The target is the bacterial protein FixU: MKAMIRRSGVGLSIYMSKKDVEEPVVAVENEDLWGGFILVRNGWLLGLPDLPQGTRLPITVEAMKQPDQD

The starting binder is a nanobody, numbered sequentially along its chain: EVQLVESGGGLVQPGRSLTLSCAASGFTFSDYSMTWYRQAPGKQRELVAFIRDDLGMIADSVKGRFTISRDNAKNSIYLQMNSLRPEDTALYYCAASKNPGSVGESSIKYWGQGTQVTVSS

Backbone model:
């Protein structure tokens, strides 16, 4: 899904323009973000693309939500 | 019958440590993502920590003070809470989800009853 990662207040947030929703990021796997998971306050676990260290924010990326595992 | 049983809560002074445990039964423990939530009086329940296989994540609000671990042989997860502060006072819940894309409340299949942690002078 397309999501904008940006700084908001004292932390990071994710904006999903298709839903017109902004949610804070509450945890990150990688401090540099890229190539790792982020955890959104709504409970979503999203995989970020492998972008270079130091990529400036804000940026719109294709974030991957893993499907259910049966 | 599925059960998640939290333990280890209590009353402690600021700056002290506690270890919470959650023992699971009635389901294939290794197939589930496990989560710690907490709810302070008058506030919404918030995610504290999450563990799935070898991926563990800690909420930024407690990062550096809390750690999560998992022992599949004992069907248990643990939350180590160091440098406790009054704002950590809450009812702490263990939760289980089979959805690898979400650990939000709507994706939780099983909840524990909670264990109270109170941090006060």

None of these binders has been made or assayed, so all structures and binding effects are computed predictions.

## Mutant 1

Binder M57, in CDR2, lies against target A27, V28, E29, F37 and I38. What does M57->L do?

Prediction: The mutation is predicted to diminish binding, and the starting design remains the baseline. No reliable pose emerges, but branched leucine may cover this patch less well than flexible methionine.

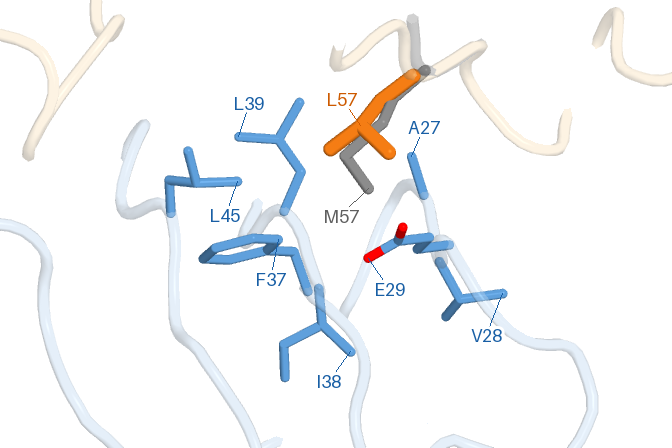
M57->L near target A27, E29 and F37, with the old side chain gray, the new one orange and target residues blue. These views use one predicted model apiece and draw its polar contacts as dashes; the description keeps to bonds found in a majority of the models.

## Mutant 2

Binder A59, in CDR2, only grazes target V26 and A27. How does A59->K fare?

Prediction: It is far inferior by the score and is discarded. Its placement is uncertain; a long, charged lysine may not fit beside this target strand.

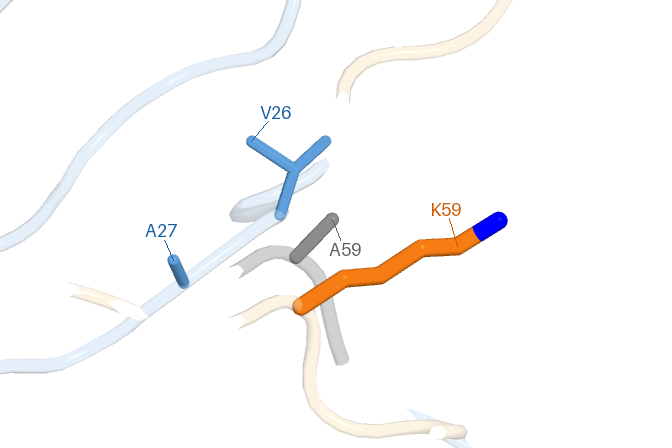
A59->K with target V26 and A27.

## Mutant 3

Binder M57 covers the target patch around E29 and F37, while G104, in the binder's CDR3, brushes target N42 and G43. What follows from M57->F/G104->T?

Prediction: The mutant is predicted to bind much more weakly, with no dependable pose. Either the rigid ring or the loss of glycine's flexibility could be responsible.

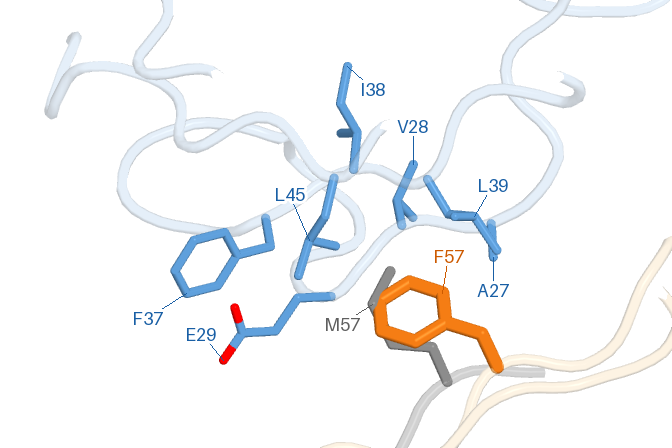
M57->F with target A27, E29 and F37.

## Mutant 4

Binder G101, in CDR3, shares a backbone hydrogen bond with target L45. What is the effect of G101->M?

Prediction: It is predicted to diminish binding. The new contacts are unresolved, though a bulky side chain might hinder the close approach of the two backbones.

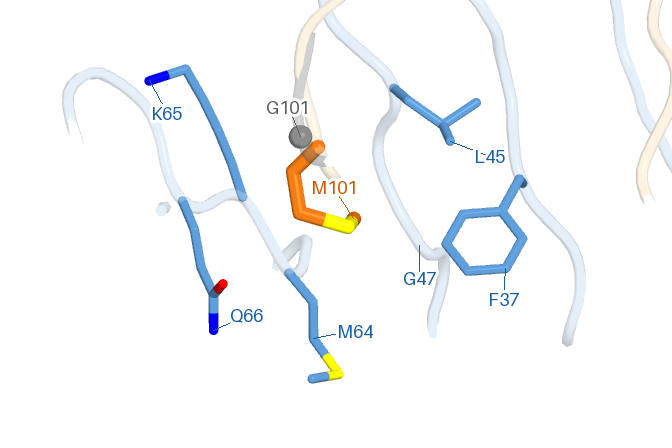
G101->M with target L45, K65 and Q66.

## Mutant 5

Binder S102, in CDR3, hydrogen bonds to the backbone of target G43. How does S102->G compare with the baseline?

Prediction: It is inferior by the score and cannot be placed reliably. Glycine lacks serine's hydroxyl and may also loosen the loop.

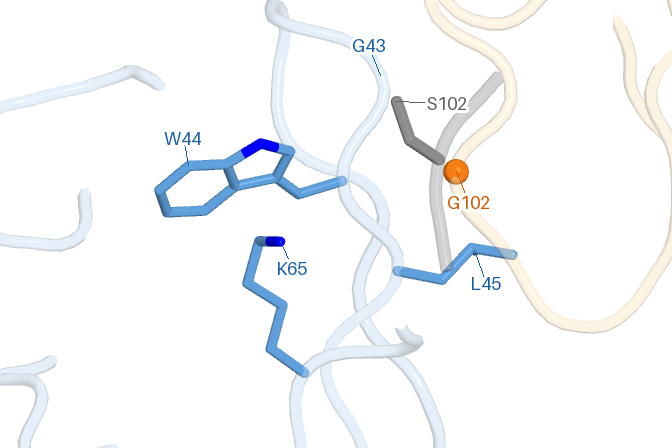
S102->G with target G43 and W44.

## Mutant 6

Binder R52, in CDR2, makes only glancing contact with target F37 and L45. What happens with R52->Y?

Prediction: The mutant is predicted to bind more weakly, and its pose is uncertain. Arginine's sparse contacts do not explain the loss.

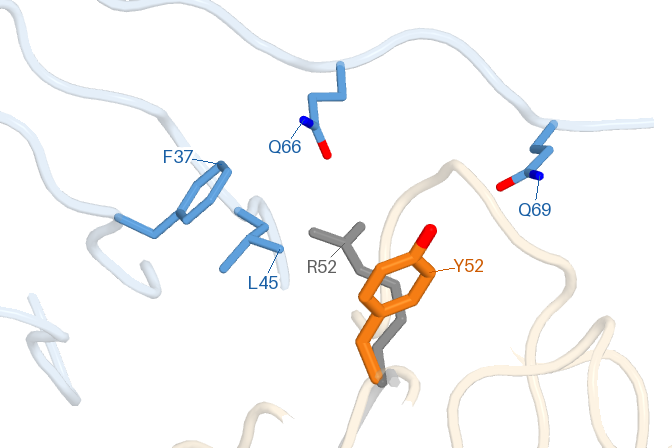
R52->Y, laid onto the baseline's pose, with target F37, L45 and Q66.

## Mutant 7

Binder F50, in CDR2, rests on target L45, and binder N99, in CDR3, touches and hydrogen bonds to target D68. How does F50->Y/N99->Q turn out?

Prediction: The pair is predicted to diminish binding sharply, leaving no trustworthy pose. A hydroxyl may suit the hydrophobic contact poorly, or the longer amide may misplace a hydrogen bond; the effects cannot be separated.

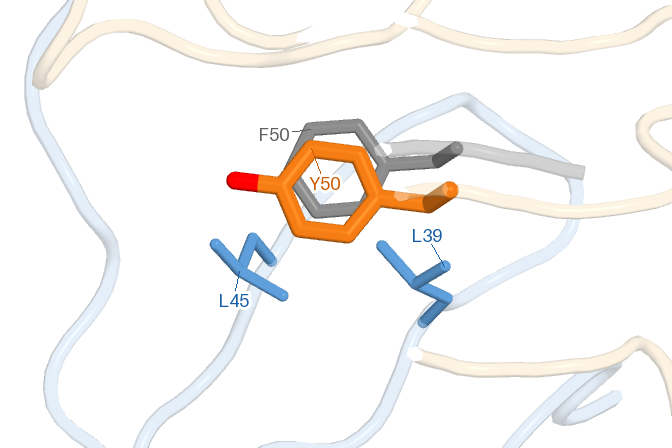
F50->Y with target L39 and L45.

## Mutant 8

Binder L55, in CDR2, sits against target E29 and F37. What does L55->D bring?

Prediction: It is far inferior by the score, so the starting design still stands. The pose is unclear, but aspartate probably sacrifices hydrophobic contact with target F37 while repelling E29.

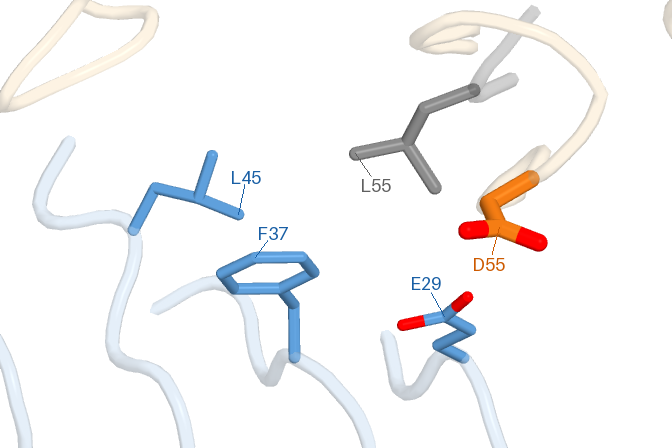
L55->D with target E29, F37 and L45.

## Mutant 9

The hydroxyl of binder S102 bonds to the backbone of target G43. What is the result of S102->D?

Prediction: It is predicted to boost binding and becomes the baseline. Binder D102 now lies against target W44 and hydrogen bonds to it. This pairing apparently outweighs having the like charge of target D68 nearby.

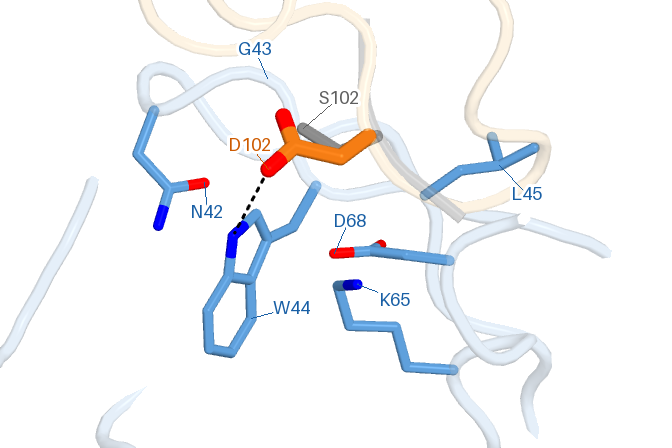
S102->D with target G43, W44 and D68.

## Mutant 10

Binder M57 spans target A27 to E29, F37 and I38, whereas binder K98, in CDR3, skims target Q69 and D70. How does M57->L/K98->R fare?

Prediction: The mutant is superior by the score, and both mutations carry forward. Binder L57 keeps only target E29, and binder R98 hardly reaches target Q69, so the contacts do not explain the gain. Since M57->L alone is unfavorable in the starting design, arginine may be responsible, but binder D102 has also changed the background.

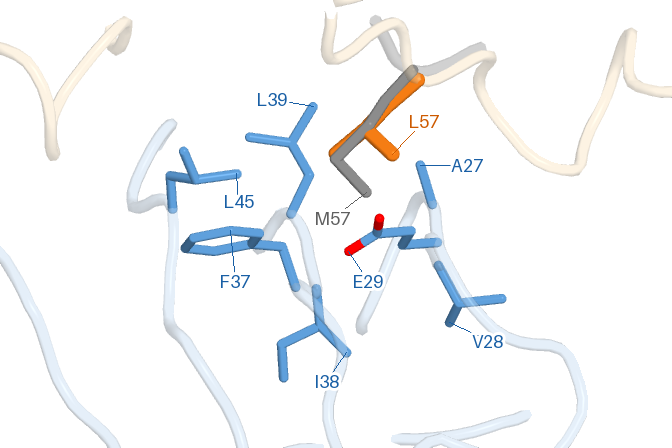
M57->L with target A27, E29 and F37.

## Mutant 11

Binder L57 touches target E29, and binder G101 pairs with the backbone of target L45. What does L57->F/G101->A do?

Prediction: The mutant is predicted to bind far more weakly and has no reliable pose. Both mutants with phenylalanine at binder position 57 fare badly, which suggests a poorly fitting ring, although neither isolates it.

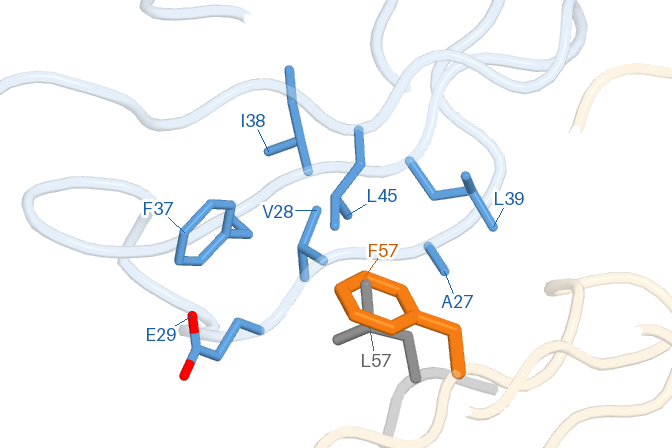
L57->F with target E29, F37 and I38.

## Mutant 12

Binder V103, in CDR3, nestles against target G43, their backbones hydrogen bonded. What happens with V103->L?

Prediction: It is predicted to diminish binding. Leucine preserves both contacts, but neighboring binder D102 loses its hydrogen bond to target W44, perhaps because the larger side chain shifts the loop.

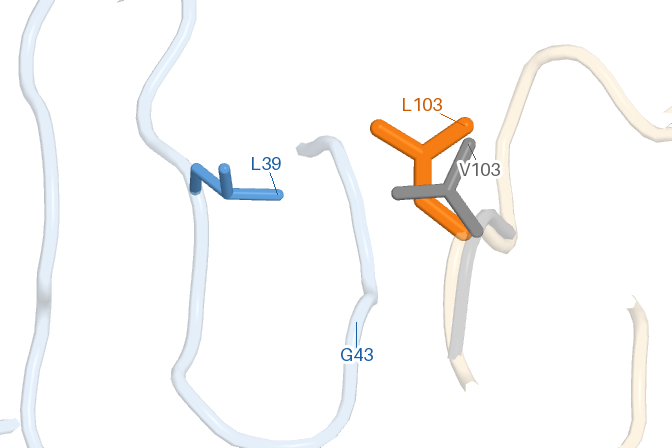
V103->L with target L39 and G43.

## Mutant 13

Binder R52 lightly touches target F37, L45 and Q66. Binder D102 contacts and hydrogen bonds to target W44, close to target D68. How does R52->N/D102->T compare?

Prediction: It is far inferior by the score, and its contacts are uncertain. Losing aspartate's bond to target W44 may cost more than removing the charge repulsion saves, but shortening binder residue 52 could also contribute.

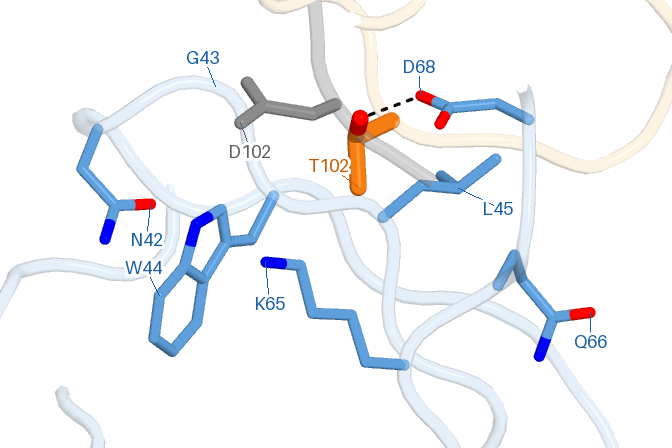
D102->T with target G43, W44 and D68.

## Mutant 14

In this baseline, binder N99 rests on target D68 and hydrogen bonds to the backbone of target Q69. What follows from N99->D?

Prediction: The mutant is predicted to bind more weakly. Binder D99 still touches target D68, now opposing it with a like charge, and the hydrogen bond disappears. These costs seem to outweigh the relief of binder D102 no longer lying near target D68.

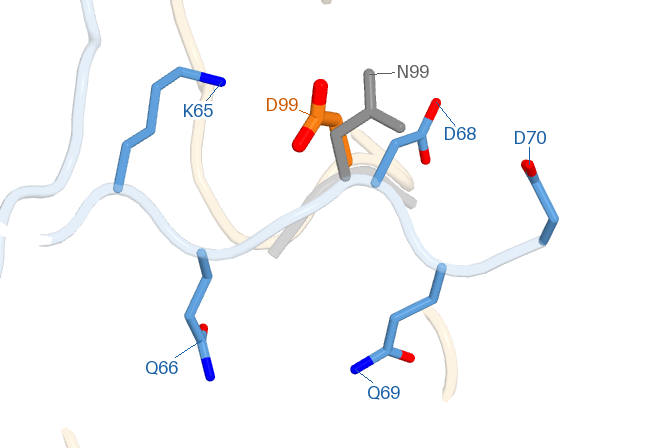
N99->D with target D68 and Q69.

## Mutant 15

Binder N99 contacts target D68 and Q69, while binder G101 has its backbone bond to target L45. What is the effect of N99->S/G101->S?

Prediction: The mutant is predicted to bind more tightly and becomes the baseline. Binder S99 hydrogen bonds to target D68. Binder S101 retains the backbone bond, lies against target K65 and Q66, and hydrogen bonds to K65 and the Q66 backbone. Binder P100 leaves target Q69, and binder D102 is no longer close to target D68. Small hydroxyl side chains probably suit this polar loop by adding bonds without crowding it.

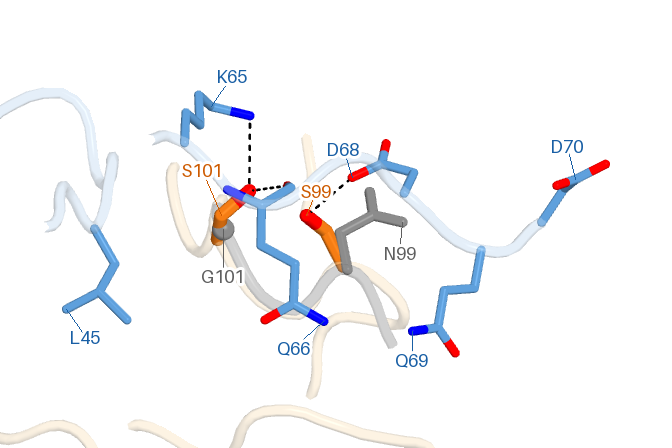
N99->S/G101->S with target L45, K65, Q66 and D68.

## Mutant 16

Binder A59 just reaches target V26 and A27, and binder P100, in CDR3, leans on target Q66. How does A59->V/P100->D turn out?

Prediction: The pair is predicted to diminish binding greatly. Binder V59 settles against target V26, but binder D100 only grazes target Q66 and P67. Despite some added packing elsewhere, binder S99 and S101 lose their hydrogen bonds to target D68 and L45, respectively, and binder L55 loses contact with target L45. Proline may hold CDR3 in shape, though valine could share the blame.

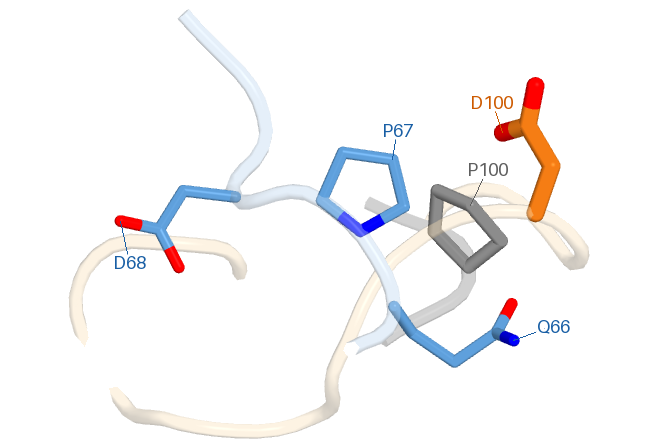
P100->D with target Q66, P67 and D68.

## Mutant 17

The ring of binder P100 rests against target Q66. What does P100->R do?

Prediction: It is inferior by the score. Binder R100 trades that contact for a backbone hydrogen bond to target D68, which apparently does not make up for proline's packing and rigidity.

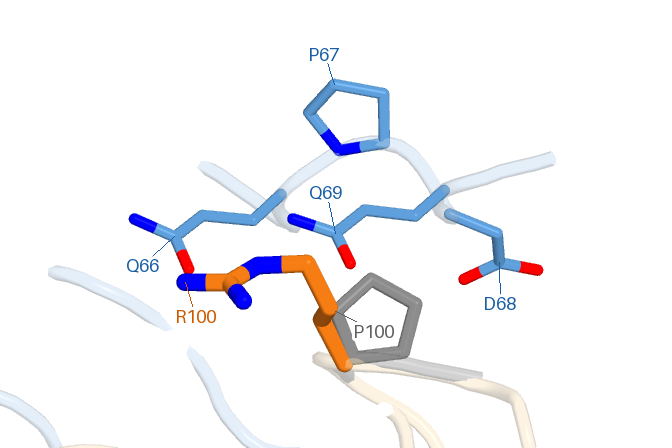
P100->R with target Q66 and D68.

## Mutant 18

Binder S99 hydrogen bonds to target D68. How does S99->N fare?

Prediction: The mutant is predicted to bind far more weakly and is discarded. Binder N99 touches target D68 and still bonds to it, but binder S101 loses its hydrogen bond to target K65. Serine 99 thus matters in this binder, probably because its small size lets the neighboring serine sit well.

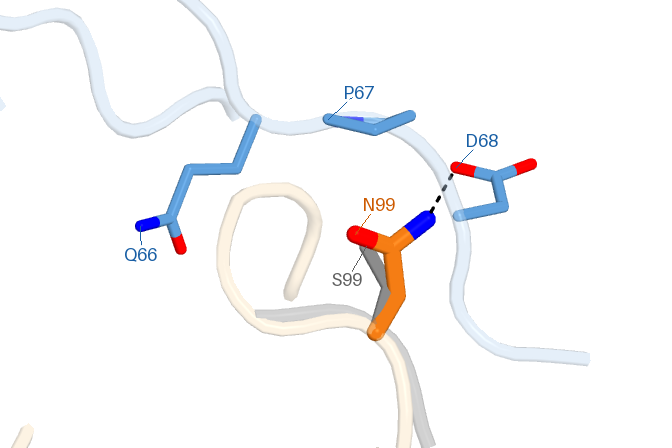
S99->N with target Q66, P67 and D68.

## What the predictions favor

The best design overall is mutant 15: EVQLVESGGGLVQPGRSLTLSCAASGFTFSDYSMTWYRQAPGKQRELVAFIRDDLGLIADSVKGRFTISRDNAKNSIYLQMNSLRPEDTALYYCAASRSPSDVGESSIKYWGQGTQVTVSS

It carries M57->L/K98->R/N99->S/G101->S/S102->D, has a confidently modelled interface, and is predicted to bind far more tightly than the starting design.

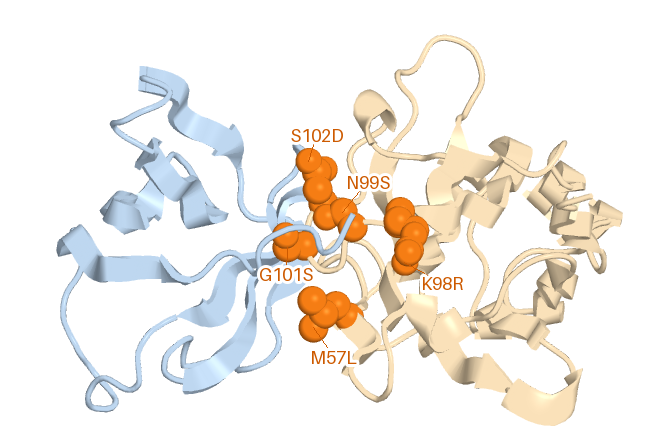
The final complex, with the target pale blue, the binder pale orange and side chains that differ from the start as orange spheres.

The predictions favor a CDR3 whose backbone, at binder positions 101 and 103, pairs with target L45 and G43. Short polar side chains complete the fit: serine at 99 for target D68, serine at 101 for target K65 and Q66, and aspartate at 102 for target W44. Proline at binder position 100 and valine at 103 appear to support this arrangement.

Elsewhere, the favored design keeps hydrophobic L47, F50 and L55 over the target patch of F37, L39 and L45, with binder L57 against target E29 and binder R52 hydrogen bonded to target Q66. In the framework, binder D60 pairs with the backbone of target V26, and binder K63 forms a salt bridge with target E31, although no mutant tests the framework.

On the binder, the predictions argue against aspartate at 55 or 99, beside acidic target residues, and against lysine at 59, tyrosine at 52, glycine at 102, and bulkier side chains at 99, 101 or 103. Phenylalanine at 57 also looks unfavorable, though it appears only alongside other mutations.